Researcher: The target is a DUF4258 domain-containing protein from Schaalia cardiffensis.

Target sequence: MPRIKRISYHGRRRAAERQISEQELLEVLNDYSLSRPAANGDRMLFEGHVHADGSRVCVVVSWPPDETDSVVVVTCWRK

Starting nanobody, numbered sequentially: QVQLQESGGGLVQPGGSLRLSCAASGTDISLHALGWYRQAPGKERELVASILRNGWTPYAESVEGRFTISRDNVKNTLYLQMNSLKPEDTAMYYCRDYGTNSWGQGTQVTVSS

In silico complex, binder last:
């Protein structure tokens, strides 16, 4: 699982709007069912189910991780 | 000076297997996250797989279940085991050390009957 270096301004706004906690973002990154490159390889999309209600959450992060295995959360949404 | 050298590419039939190697010098790969990328003619370079320092190995959806990234820290070498190869996997494959932002020169994989 990568570490979350930070959540971008846009990412924080989307998480608040969609009631997605940082713990849920980490759950998706730790146990995703789907991953794919996005934005010409500068991002990764991860999709997984969260523990709280089993809903599907998508998380987009910066890619690649830095030397501390850390990424920036760029945006997220609930399916 | 950091150098990454890929090898193991070649021509293979659909359904076949290849193992790519990326030998590193001038850097200790155990200290960095690493990745494999590929680029087909006329397409942008795309991420195939990564391996983080903590051992986490995310894959692109198109290769999940068929490809396995691994590393040998003693030999300072990154690997990509490619099984069940498809014509769509035809590309130049590159390794990358994320800590040094270094790339190899690439090795060609061609999947054709």
């Amino acid at each position: 699982m990568p570490r979350i270096k930070r959540i971008s301004y846009h990412g924080r706004r989307r998480a608040a709007e969609r009631q997605i906690s940082e713990q849920e973002l980490l759950e998706v990154l730790n146990d995703y069912s789907l991953s794919r490159p996005a934005a010409n390889g500068d991002r990764m999309l991860f999709e997984g189910h969260v523990h709280a209600d089993g809903s599907r959450v998508c998380v987009v992060v910066s890619w690649p991780p830095d030397e501390t295995d850390s990424v920036v959360v760029v945006t997220c949404w609930r399916k | 000076q950091v150098q990454l050298q890929e090898s193991g590419g070649g021509l293979v039939q659909p359904g076949g297997s290849l193992r790519l190697s990326c030998a590193a010098s001038g850097t200790d790969i155990s200290l960095h996250a690493l990745g494999w990328y590929r680029q087909a003619p006329g397409k942008e370079r795309e991420l195939v797989a990564s391996i983080l320092r903590n051992g986490w190995t995310p894959y692109a959806e198109s290769v999940e279940g068929r490809f396995t990234i691994s590393r040998d820290n003693v030999k300072n070498t990154l690997y990509l085991q490619m099984n069940s190869l498809k014509p769509e996997d035809t590309a130049m494959y590159y390794c990358r050390d994320y800590g040094t932002n270094s790339w190899g020169q690439g090795t060609q994989v061609t999947v054709s009957s």

Modeller: All structures and binding effects here are computed rather than measured.

Researcher: The first variant has leucine in place of the binder's Pro58, a CDR2 residue resting on the target's Tyr32 and Trp63. Is it a stronger binder than the starting design?

Modeller: No, it is predicted to be weaker, with no reliable binding pose. Leucine may be too bulky beside those aromatic rings. The starting design remains the template, our best so far.

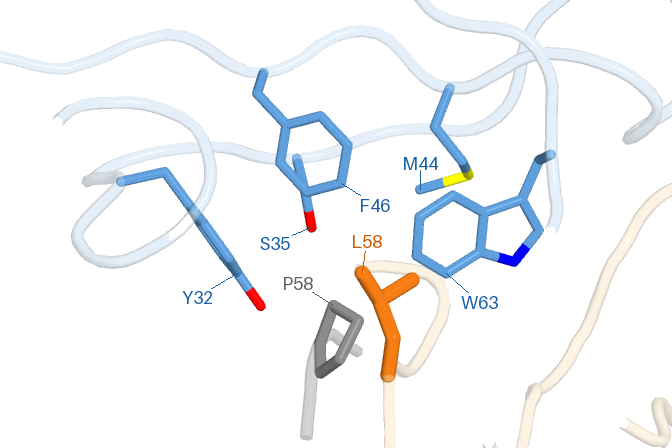
Leucine in place of Pro58, with the old side chain gray, the new one orange and target residues, including Tyr32 and Trp63, blue. These views use one predicted model apiece and draw its polar contacts as dashes; some don't hold up in repeat predictions, and the text doesn't count them.

Researcher: Next is phenylalanine in place of Trp56, which packs from CDR2 against the target's Met1, Pro2, Tyr32, Phe46 and Trp63. Gain, loss or wash?

Modeller: A predicted gain, so this becomes the template. Phenylalanine keeps those partners except Trp63. The binder's Pro58 picks up target Met44, while its Leu47 loses Met44 and Trp63. The smaller ring may fit this hydrophobic patch more comfortably.

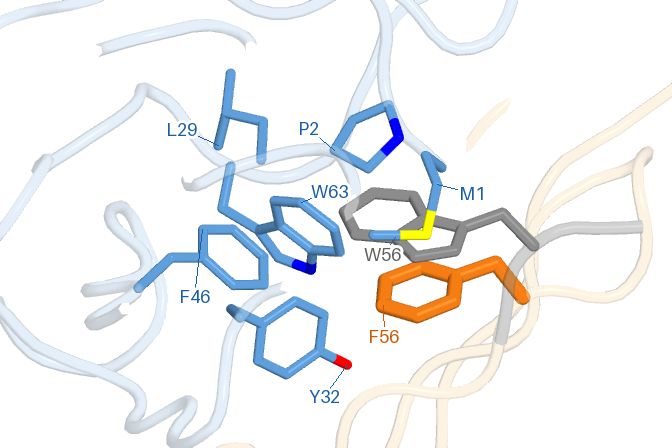
Phenylalanine in place of Trp56, near target Met1, Pro2, Tyr32, Phe46 and Trp63.

Researcher: The binder's Leu52, also in CDR2, touches target Pro2, Trp63, Pro65 and Asp69. How does phenylalanine in place of Leu52 change affinity?

Modeller: It probably lowers it sharply. No dependable pose emerges, perhaps because a rigid ring needs more room than this site offers.

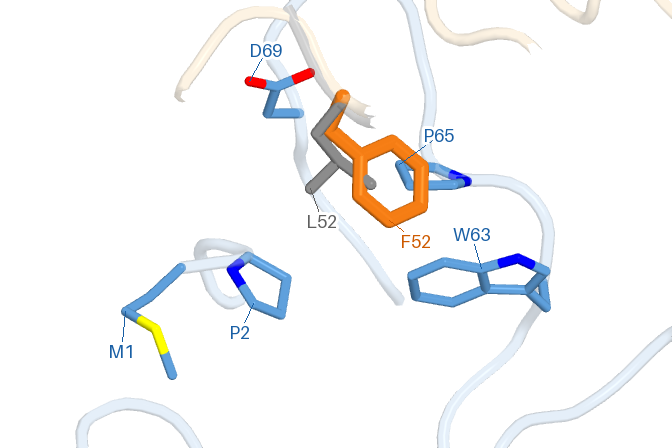
Phenylalanine in place of Leu52, laid onto the template's pose near target Pro2, Trp63, Pro65 and Asp69.

Researcher: With aspartate in place of Leu52, facing those same residues, is the variant stronger than the template?

Modeller: Yes, it is modelled as stronger and becomes the template. Aspartate touches only target Pro65. Elsewhere, the binder's Ala33 meets target Pro64, and Tyr37 replaces Glu44 in hydrogen bonding to target Asn40, though CDR2 loses hydrogen bonds to target Met1 and Asp69. A smaller side chain may let the binder settle differently.

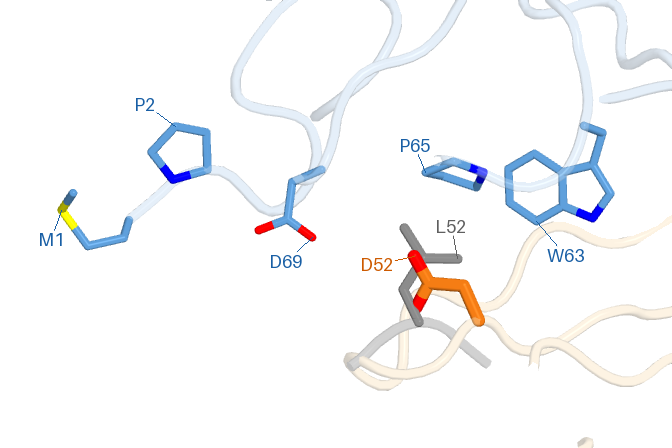
Aspartate in place of Leu52, near target Pro2, Trp63, Pro65 and Asp69.

Researcher: In CDR2, Arg53 now forms a salt bridge with target Asp69 and hydrogen bonds to the backbone of Asp66 and Glu67. A quick check on leucine in place of Arg53: gain, loss or wash?

Modeller: A large predicted loss, leaving the pose uncertain. Leucine offers this acidic loop neither positive charge nor side-chain hydrogen bonds, which likely explains it.

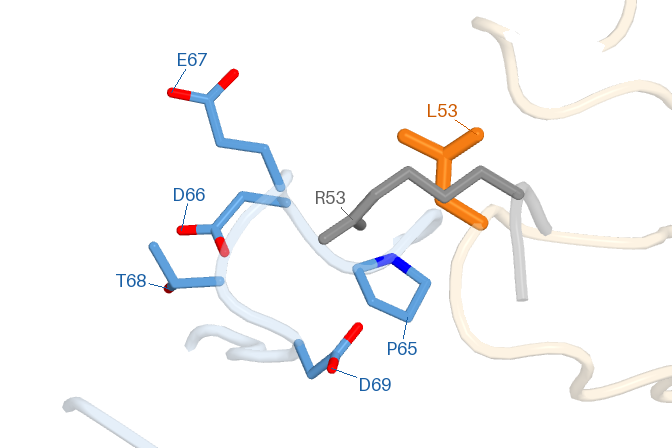
Leucine in place of Arg53, laid onto the template's pose beside target Asp66, Glu67 and Asp69.

Researcher: The binder's Arg96, in CDR3, makes a salt bridge with target Asp42. What does asparagine in place of Arg96 do to affinity?

Modeller: It probably lowers it greatly, and the binder has no convincing placement. Short, neutral asparagine presumably cannot stand in for the charge pair.

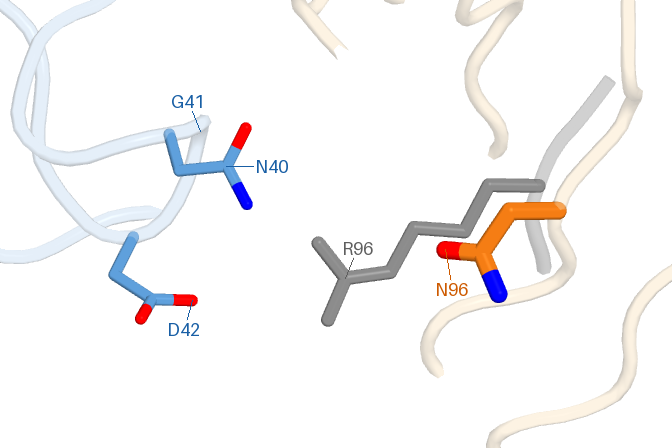
Asparagine in place of Arg96, near target Asn40, Gly41 and Asp42.

Researcher: The template's Pro58 now lies against target Met44, Phe46 and Trp63. Does alanine in place of Pro58 make a stronger binder?

Modeller: No, it is predicted to be about equivalent, so proline stays. The pose shifts, putting alanine against target Pro37 and Met44. The backbone of the binder's Arg45 and Leu47 gains hydrogen bonds to target Asn40, while Ser50 loses target Trp63. These changes may cancel out. With the leucine result, this suggests that small size matters more here than proline's ring.

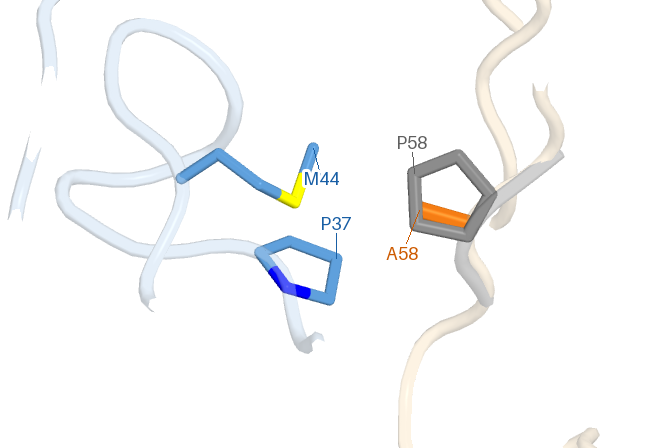
Alanine in place of Pro58, with the old binder laid onto the new pose near target Pro37 and Met44.

Researcher: The template's Phe56 packs against target Arg3, Ile4 and Trp63. Is tyrosine in place of Phe56 a gain, loss or wash?

Modeller: A heavy loss in the prediction, with no trustworthy pose. The added hydroxyl may crowd the patch or be buried without a hydrogen-bond partner.

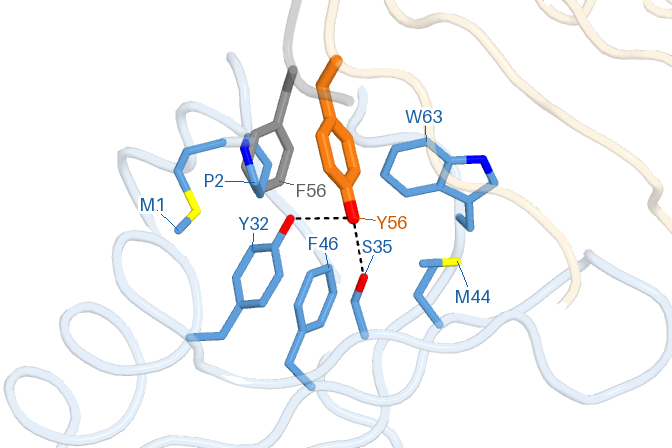
Tyrosine in place of Phe56, near target Pro2, Tyr32, Phe46 and Trp63.

Researcher: How does tryptophan in place of Phe56, among those same neighbours, change affinity?

Modeller: It probably reduces it steeply, and the pose is unresolved. The starting design accommodates tryptophan, so the rearrangement accompanying Asp52 may leave less room for it. Both comparisons favor phenylalanine.

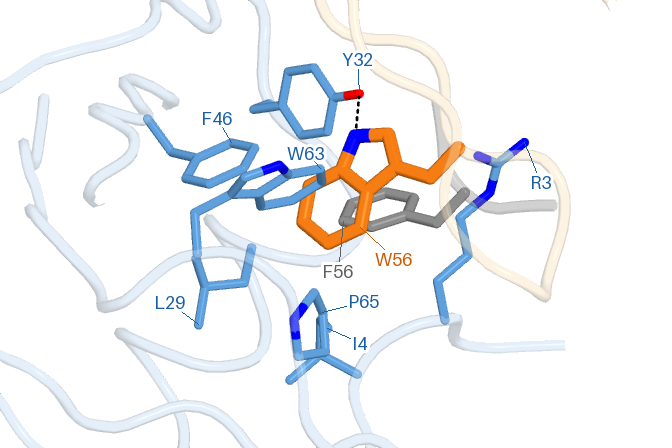
Tryptophan in place of Phe56, near target Arg3, Ile4, Phe46 and Trp63.

Researcher: The binder's Ser50, in CDR2, touches and hydrogen bonds to target Trp63. Is the variant with histidine in place of Ser50 stronger?

Modeller: No, it is expected to be far weaker, with no clear binding arrangement. Histidine can form hydrogen bonds too, but its ring probably cannot fit so close to the tryptophan.

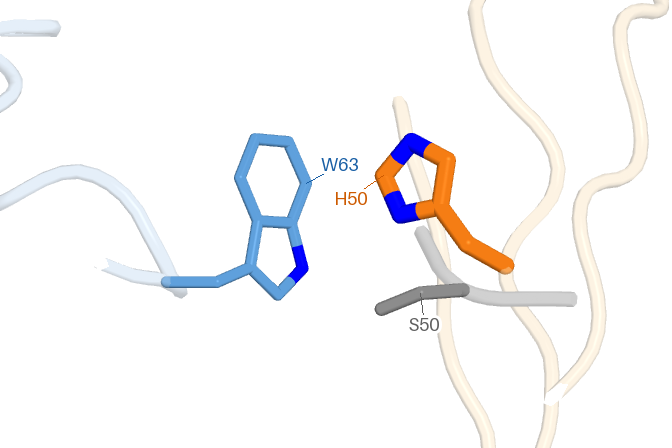
Histidine in place of Ser50, beside target Trp63.

Researcher: Now lysine in place of Asp52 comes with histidine in place of Tyr98. Asp52 touches target Pro65. Tyr98, in CDR3, packs against target Gly41, Trp63 and Pro64 and hydrogen bonds to Gly41's backbone. Gain, loss or wash?

Modeller: A large computed loss, without a credible pose. Lysine may be too long, or histidine too short to reach Gly41, but the substitutions cannot be judged separately.

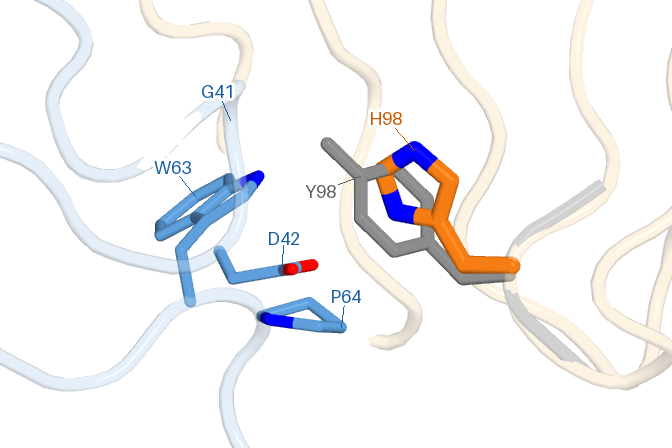
Histidine in place of Tyr98, laid onto the template's pose near target Gly41, Trp63 and Pro64.

Researcher: Another pair puts alanine in place of Asp52 and aspartate in place of Gly99. Asp52 rests on target Pro65, while Gly99, in CDR3, makes no consistent contact. How does affinity change?

Modeller: It probably rises greatly, and both substitutions enter the template. Ala52 packs against target Trp63 and Pro65, while Asp99 still has no regular partner. The binder's Asn54 gains packing with target Pro2 and Asp69. Its Arg53 gives up target Glu67 and the Asp69 salt bridge, and hydrogen bonds to Pro65's backbone. A methyl group plausibly suits these nonpolar rings better than a carboxylate, but neither substitution can be credited alone.

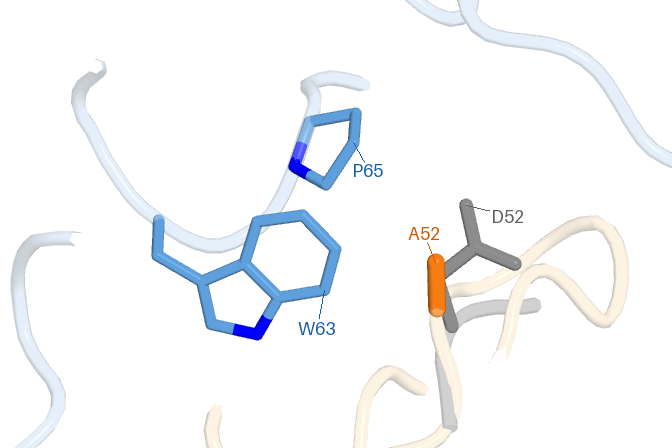
Alanine in place of Asp52, beside target Trp63 and Pro65.

Researcher: The new template keeps the salt bridge from Arg96 to target Asp42. Is it stronger with serine in place of Arg96?

Modeller: No, far weaker by prediction, and no pose is well supported. Like asparagine, serine lacks arginine's reach and charge, which suggests that the salt bridge matters.

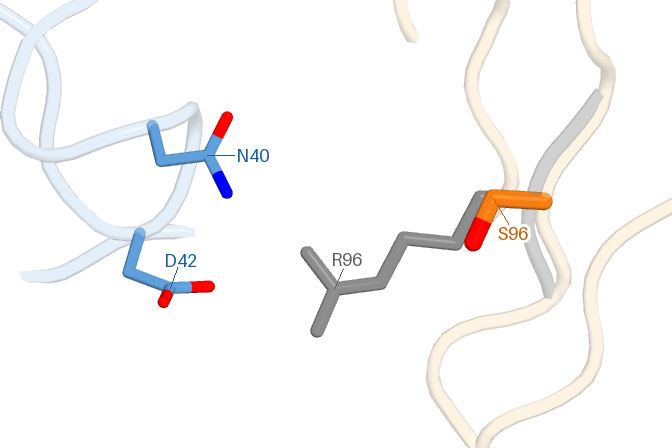
Serine in place of Arg96, laid onto the template's pose near target Asn40 and Asp42.

Researcher: In CDR2, Asn54 packs against target Pro2 and Asp69, and hydrogen bonds to Asp69 and the backbone of Arg3. Serine in place of Asn54: gain, loss or wash?

Modeller: A predicted loss. Serine only grazes target Arg3 and Asp69, and the binder's Glu61 loses its backbone hydrogen bond with target Ser35. Serine seems too short to bridge the partners that asparagine's amide links.

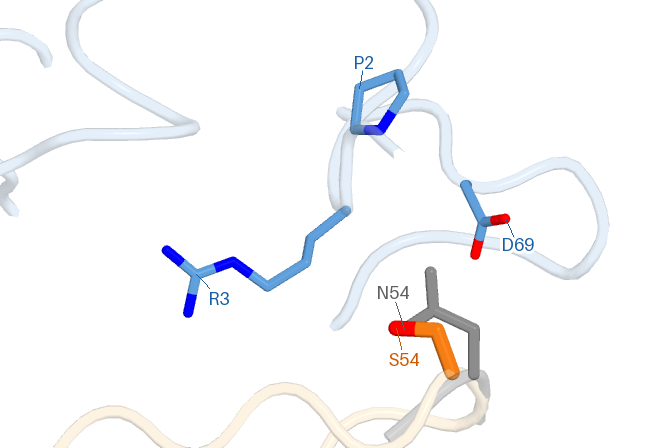
Serine in place of Asn54, near target Pro2, Arg3 and Asp69.

Researcher: The template's Arg53 hydrogen bonds to the backbone of target Pro65. How does serine in place of Arg53 affect affinity?

Modeller: It probably cuts it sharply, with the binder's position left in doubt. This template has no salt bridge there to lose, so arginine's long reach to the backbone, or its general attraction to the acidic loop, may be what both serine and leucine lack.

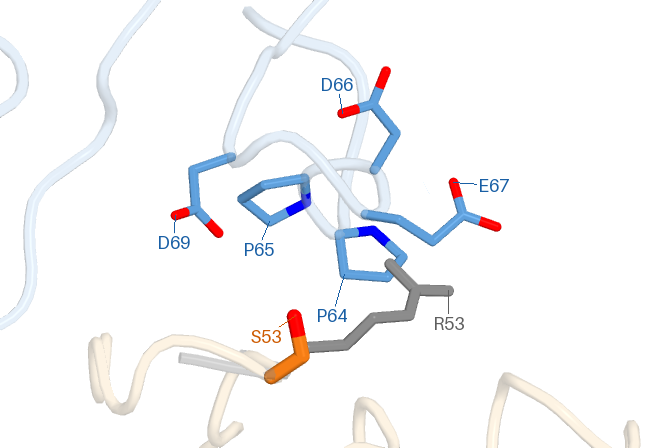
Serine in place of Arg53, laid onto the template's pose near target Pro65, Asp66, Glu67 and Asp69.

Researcher: Asn54 links target Pro2, Arg3 and Asp69. Does lysine in place of Asn54 give a stronger binder?

Modeller: No, it is modelled as weaker. Lysine forms a salt bridge with target Asp69 but drops Pro2 and Arg3. The binder's Phe56 also loses Pro2, and the bond between its Glu61 and target Ser35 goes again. The charge pair apparently cannot make up for the amide's bridging role.

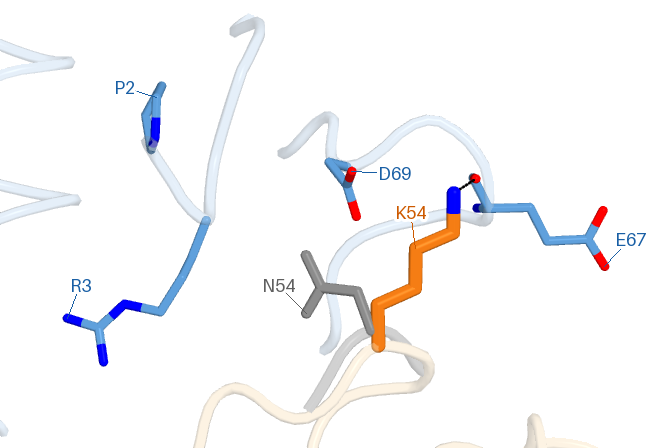
Lysine in place of Asn54, near target Pro2, Arg3 and Asp69.

Researcher: Take asparagine in place of Gly55 with histidine in place of Tyr98. Gly55, in CDR2, brushes target Pro2, while Tyr98 packs against target Pro64 and hydrogen bonds to Gly41's backbone. Gain, loss or wash?

Modeller: A large predicted loss. Asn55 has no lasting contact, and His98 keeps Pro64 but loses the hydrogen bond. The binder's Tyr37 also loses its bond to target Asn40, and Ala52 leaves target Trp63. Both variants containing His98 fare badly, which casts suspicion on it, but neither isolates it, and the CDR2 turn may need glycine's flexibility.

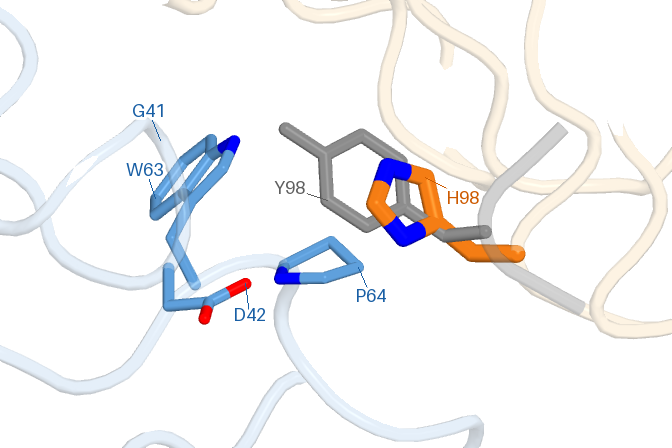
Histidine in place of Tyr98, near target Gly41, Trp63 and Pro64.

Researcher: Which design is best overall?

Modeller: The template carrying alanine in place of Leu52, phenylalanine in place of Trp56 and aspartate in place of Gly99. It is predicted to bind far better than the starting design, with a confidently modelled interface.

Final sequence: QVQLQESGGGLVQPGGSLRLSCAASGTDISLHALGWYRQAPGKERELVASIARNGFTPYAESVEGRFTISRDNVKNTLYLQMNSLKPEDTAMYYCRDYDTNSWGQGTQVTVSS

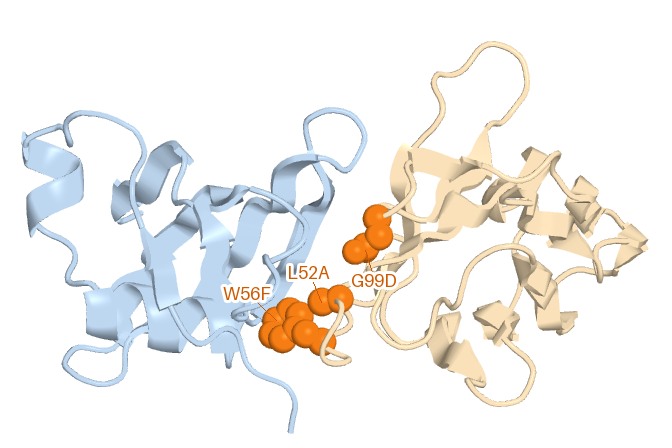
The final complex, with the target pale blue, the binder pale orange and side chains that differ from the start as orange spheres.

Researcher: What does this target want from a binder?

Modeller: The predictions favor a close fit of CDR2 around target Trp63. That means small residues at binder positions 50, 52 and 58: serine for its hydrogen bond, alanine against Trp63 and Pro65, and proline or alanine by Met44. Position 56 prefers phenylalanine, lying among target Pro2, Ile4, Tyr32, Phe46 and Trp63.

Around that core, they favor binder Arg53 reaching the acidic loop, Asn54 bridging target Arg3 and Asp69, and Arg96 paired with target Asp42. The binder's Tyr37 and Tyr98 hydrogen bond to the backbone of target Asn40 and Gly41, and its residues 59 to 61 lie along the target strand from Leu34 to Pro37, though none of these is varied alone. Any contribution from Asp99 remains unclear.

The predictions argue against bulky side chains at 50, 52 and 58, tyrosine or tryptophan at 56, neutral replacements for either arginine, and giving up the amide at 54, even for a salt bridge.